Designing a minibinder against a RES domain-containing protein

The target, a RES domain-containing protein from Nitriliruptoria: MRLYRVIAWRDGAGVDEPGHPLHVDVSRQGGGRADNPSHYEALYVSETPQGAVGEVFGDLAAWSAAMFVVPWLPEGGRALATFEADPPTEVLDLDDPHTLVAMNAKPTDVIGRDRERTRELALSVWMQGAWEGLRWWSWWRPAWRNQVLWRSVSDSPPWRFSLLSVEPLDLDHAAVRIAAHVLRRRLE

The starting binder, 65 residues long: MRREQEVFQGLARLIDRAKEERRPQHESVDDLRDIVRAQYGPELAAQVPDDDLRFYARALAEIRR

The target site combines nonpolar Pro97, Leu100, Val101, Pro107 and Trp137 with polar Asp95, His98, Asn104, Lys106, Thr108 and Arg145. The binder meets it with its first and fourth helices. All structures and outcomes here are computed rather than measured, so real binding may differ.

Each mutant is made from the best binder so far, called the baseline, and compared with it.

Problem: Is the binder predicted to attach better after Asp52 to Tyr?

Solution: No, it is predicted to attach far less well. Asp52, in the binder's fourth helix, rests against target Lys106, Pro107 and Thr108, and hydrogen bonds to both the backbone and side chain of Thr108. With tyrosine, no reliable complex emerges. A bulky ring probably cannot reproduce the small carboxylate's bonds.

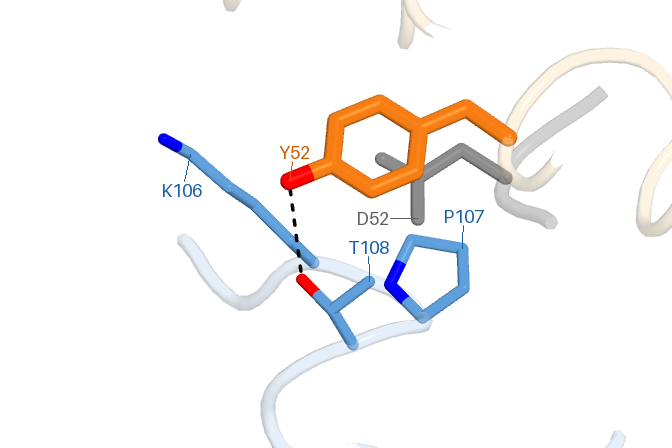
Asp52 to Tyr, with the old side chain gray, the new one orange, and target Lys106, Pro107 and Thr108 blue. The close-ups each come from a single predicted structure, whose polar contacts are dashed; some don't hold up in repeat predictions, and the text doesn't count them.

Problem: Does Phe55 to Val give better predicted affinity than the baseline has?

Solution: No, predicted affinity is much poorer. From the binder's fourth helix, Phe55 spans target Asp95, Pro97, Leu100, Pro107 and Trp137. The mutant cannot be placed with confidence, plausibly because valine is too short to cover this largely nonpolar patch.

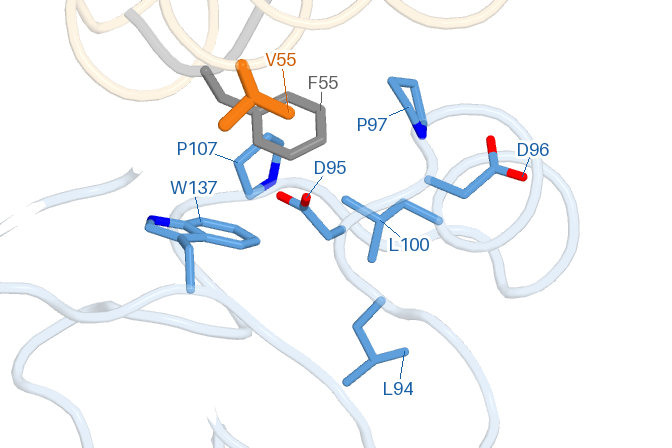
Phe55 to Val beside target Pro97, Leu100, Pro107 and Trp137.

Problem: For modelled binding, is Ala12 to Leu helpful, harmful or neutral?

Solution: It helps modelled binding greatly. Ala12, in the binder's first helix, only grazes target Pro97, His98 and Val101, whereas leucine settles against them. Burying more nonpolar surface seems to outweigh the packing lost elsewhere by binder Asp16, Tyr56 and Arg58. Leu12 joins the baseline.

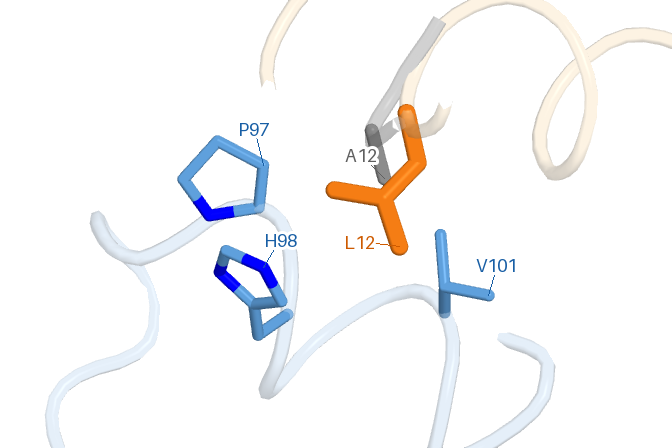
Ala12 to Leu beside target Pro97, His98 and Val101.

Problem: Is any binding penalty expected from Arg64 to Glu?

Solution: Essentially none is expected, and no bonus either. Neither side chain at this binder loop position keeps contact with the target, which probably explains why reversing the charge matters so little. The baseline keeps Arg64.

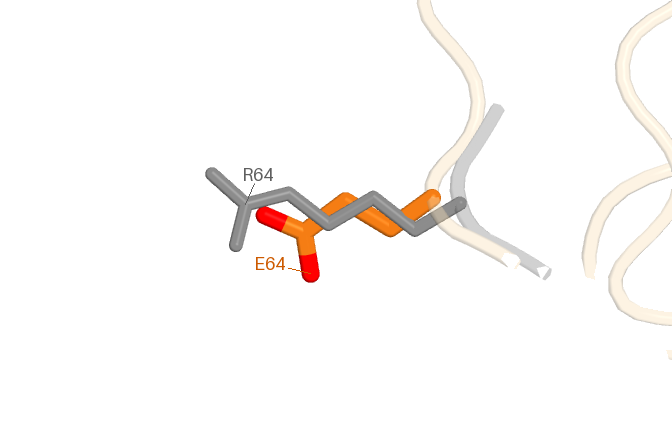
Arg64 to Glu, with no target residue near enough to draw.

Problem: Does the Asp52 to Met mutant lose predicted affinity?

Solution: Yes, a great deal of predicted affinity is lost, and the binder finds no dependable placement. Methionine is slimmer and more flexible than tyrosine, but cannot replace aspartate's hydrogen bonds to target Thr108. Both results suggest that those bonds matter.

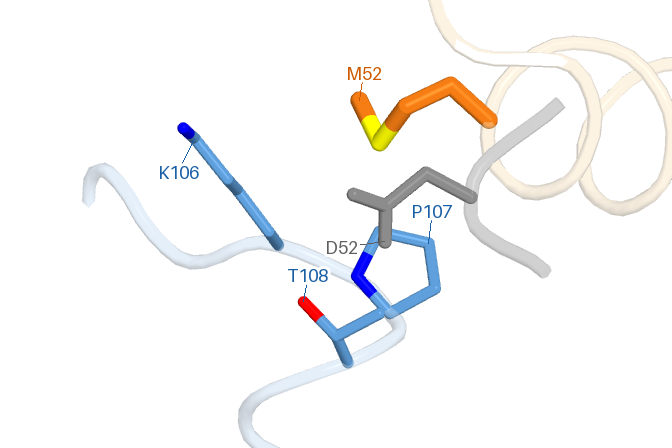
Asp52 to Met beside target Lys106, Pro107 and Thr108.

Problem: After Leu12 to Met, does the modelled binder attach better than before?

Solution: No, modelled attachment is far weaker. Methionine still lies against target His98 and Val101 but loses Pro97. Being nonpolar is apparently not enough, and leucine's branched shape may fit this surface better.

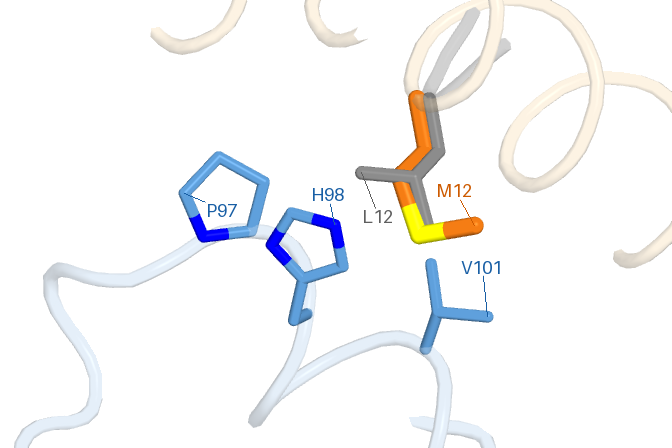
Leu12 to Met beside target Pro97, His98 and Val101.

Problem: Do Phe8 to Tyr and Phe55 to Leu together give better computed affinity?

Solution: No, computed affinity is poorer. At binder position 8, in the first helix, either ring leans on target Lys106. Binder Leu55 keeps target Pro107 and Trp137 but gives up Asp95, Pro97 and Leu100, while binder Tyr56 regains Pro97. The reduced coverage at 55 is a plausible cause, though this pair cannot separate the two effects.

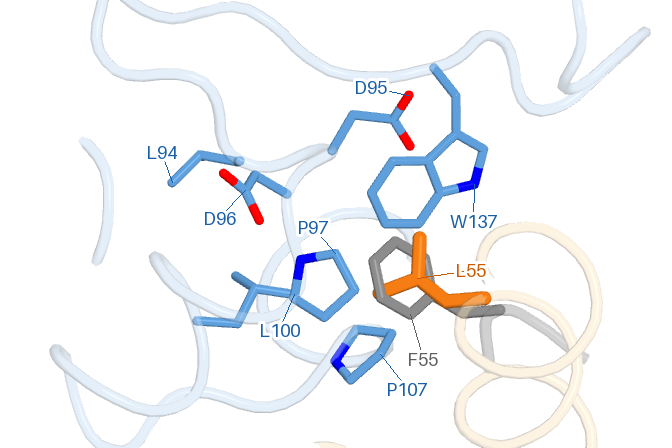
Phe55 to Leu beside target Asp95, Pro97, Leu100, Pro107 and Trp137.

Problem: How would you rate Glu27 to Leu with Ala59 to Phe: helps, hurts or neutral?

Solution: The pair helps predicted binding. Ala59, in the binder's fourth helix, hardly reaches target Pro97, while phenylalanine lies against both Asp95 and Pro97. Binder Asp16 and Tyr56 also recover their packing against target His98 and Pro97, respectively. Binder loop position 27 has no lasting target contact before or after, so the new ring is the likelier contributor, but it is not tested alone. Both substitutions enter the baseline.

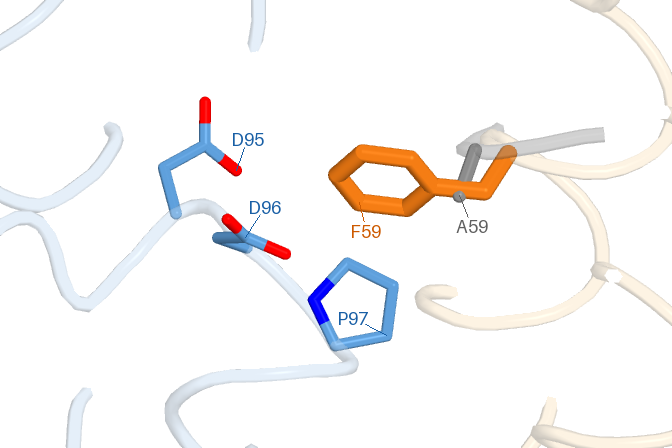
Ala59 to Phe beside target Asp95, Asp96 and Pro97.

Problem: Does Leu12 to Asn carry a predicted binding penalty?

Solution: Yes, a large penalty is predicted, and the binder's position becomes uncertain. Asparagine is close to leucine in size, but its polar amide is presumably a poor partner for target Pro97 and Val101.

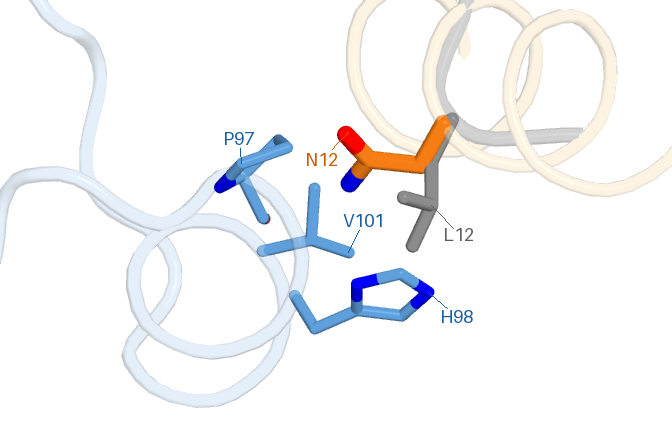
Leu12 to Asn, laid onto the baseline's pose, with target Pro97, His98 and Val101.

Problem: Does the mutant with Phe8 to Thr and Phe59 to Tyr lose modelled affinity?

Solution: Yes, modelled affinity falls sharply. Binder Thr8 loses the ring's contact with target Lys106 and only brushes Val101. Binder Tyr59 keeps target Pro97 but loses Asp95. Binder Gln5, Asp52 and Tyr56 also shed packing contacts, and a salt bridge gained between binder Glu62 and target Arg145 does not appear to compensate. Either substitution, or both, could be responsible.

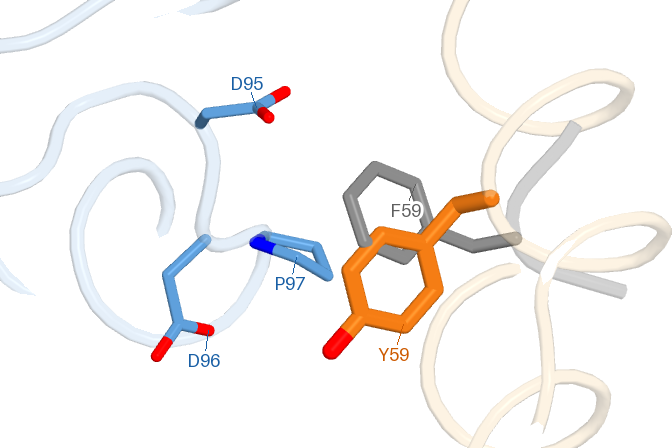
Phe59 to Tyr beside target Asp95, Asp96 and Pro97.

Problem: Would you expect the binder to attach better after Phe55 to His?

Solution: No, it is expected to attach far less well. The binder sits differently, with histidine against target Trp137 and Pro142 and away from Pro97, Leu100 and Pro107. A smaller, more polar ring seems unable to hold that patch.

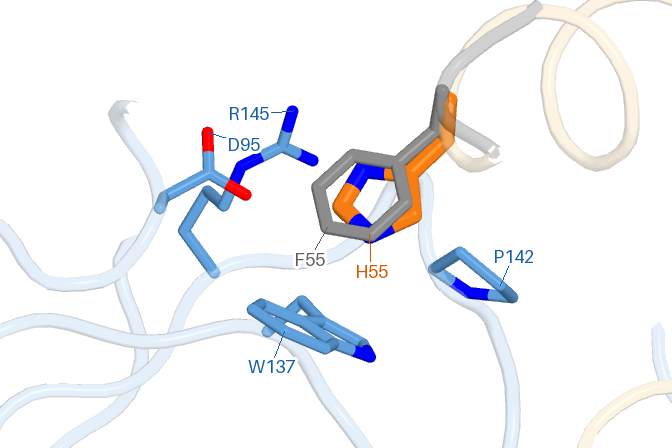
Phe55 to His, with the old binder laid onto the new pose, near target Asp95, Trp137, Pro142 and Arg145.

Problem: Does Phe59 to Trp improve on the baseline's predicted affinity?

Solution: No, predicted affinity is much poorer. Tryptophan leaves target Asp95, keeps Pro97 and reaches Leu100, Pro107 and Trp137. The binder shifts, however, and its Phe55 loses target Pro97 and Leu100. The larger ring appears to compete with its neighbour for the same surface.

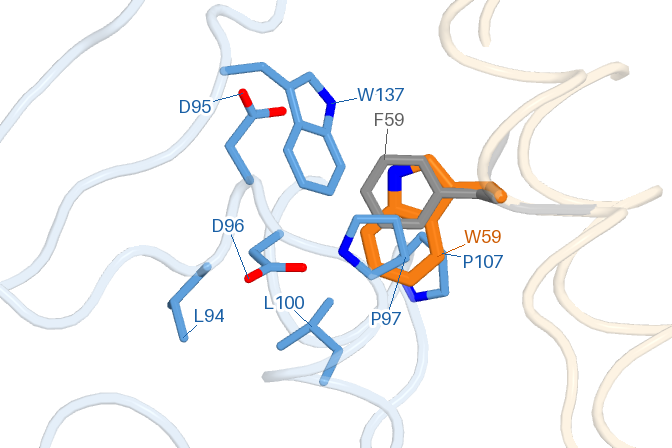
Phe59 to Trp, with the old binder laid onto the new pose, near target Pro97, Leu100, Pro107 and Trp137.

Problem: Does Phe55 to Leu on its own help, hurt or make no difference?

Solution: It hurts computed binding badly, leaving no trustworthy arrangement of the complex. Leucine probably lacks the broad face needed to span target Pro97, Leu100, Pro107 and Trp137. The earlier mutant containing it suffers less, but has Tyr8 and a different baseline, and the contacts do not explain the gap.

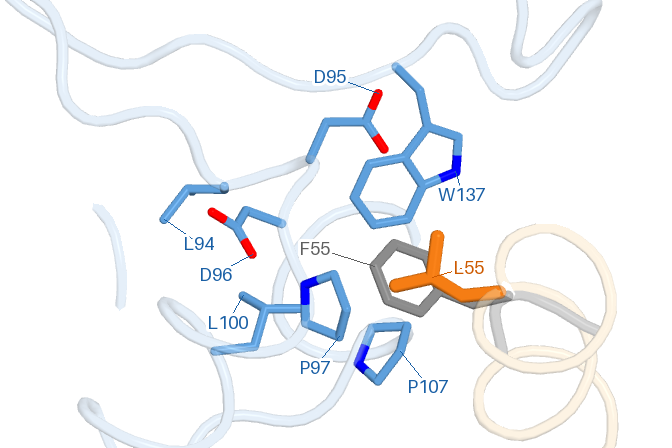
Phe55 to Leu, laid onto the baseline's pose, with target Pro97, Leu100, Pro107 and Trp137.

Problem: Is there any modelled binding penalty from Phe55 to Thr?

Solution: Yes, the modelled penalty is heavy, and no clear binding position is found. Threonine is shaped like valine and adds a hydroxyl, so it is likely both too short and too polar to replace the ring.

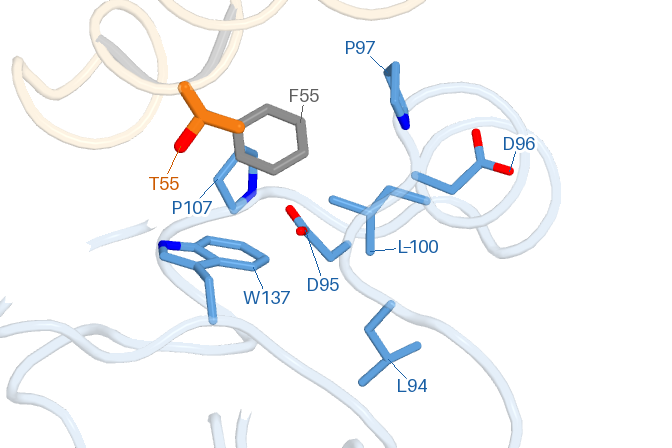
Phe55 to Thr, laid onto the baseline's pose, with target Pro97, Leu100, Pro107 and Trp137.

Problem: Is the Gln5 to Arg mutant expected to lose affinity?

Solution: Yes, a large loss is expected. Gln5, in the binder's first helix, sits against target Asn104, and the mutant cannot be placed reliably. Arginine's extra length or positive charge may be unwelcome at a site that includes target Lys106, but the contacts leave the cause open.

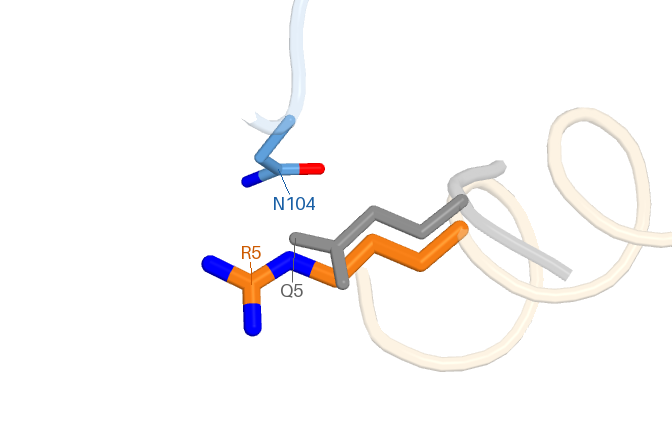
Gln5 to Arg, laid onto the baseline's pose, with target Asn104.

Problem: Can you say whether Pro49 to Glu improves predicted attachment?

Solution: Yes, the binder is predicted to attach better. Pro49, in a binder loop, simply rests on target Thr108. Glutamate keeps that contact, adds a hydrogen bond to Thr108 and forms a salt bridge with target Lys106. Binder Phe55 also picks up target Asp96. The gain probably comes from matching a carboxylate to a hydroxyl and a positive charge. Glu49 is kept.

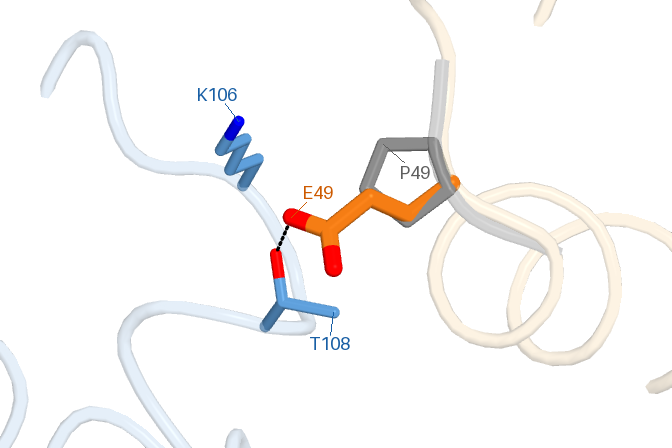
Pro49 to Glu beside target Lys106 and Thr108.

The best design carries Ala12 to Leu, Glu27 to Leu, Pro49 to Glu and Ala59 to Phe. It is predicted to bind far better than the starting binder, and its interface is modelled with confidence.

Its sequence: MRREQEVFQGLLRLIDRAKEERRPQHLSVDDLRDIVRAQYGPELAAQVEDDDLRFYARFLAEIRR

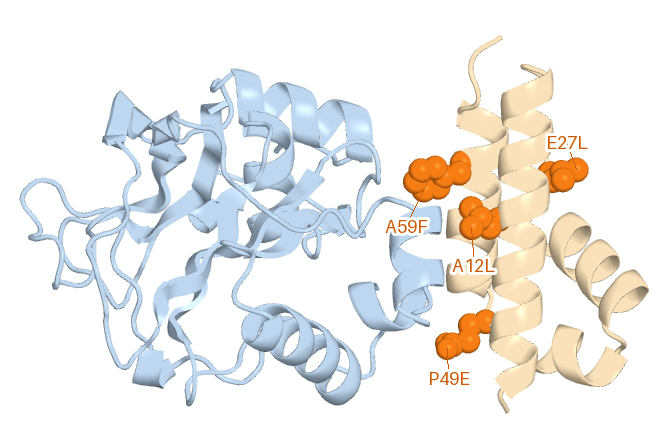
The final complex, with the target pale blue, the binder pale orange and the side chains that differ from the start as orange spheres.

Against this target, the predictions favor closely fitted nonpolar side chains around Pro97. Binder position 55 does best with phenylalanine, reaching across to target Leu100, Pro107 and Trp137, and position 12 with leucine, against target Pro97, His98 and Val101. Phenylalanine also appears to suit binder position 59, although its gain comes together with Leu27.

Around target Lys106 and Thr108, the predictions favor carboxylates, with aspartate at binder position 52 and glutamate at 49. Binder Gln5 is best kept against target Asn104, and Phe8 against Lys106 is a reasonable choice, though never varied alone. Binder Glu4, Asp16 and Arg58 add untested polar links to target Lys106, His98 and Asp95, respectively.

In the binder, the predictions argue against smaller or more polar side chains at 55, tyrosine or methionine at 52, tryptophan at 59, arginine at 5, and alanine, methionine or asparagine at 12.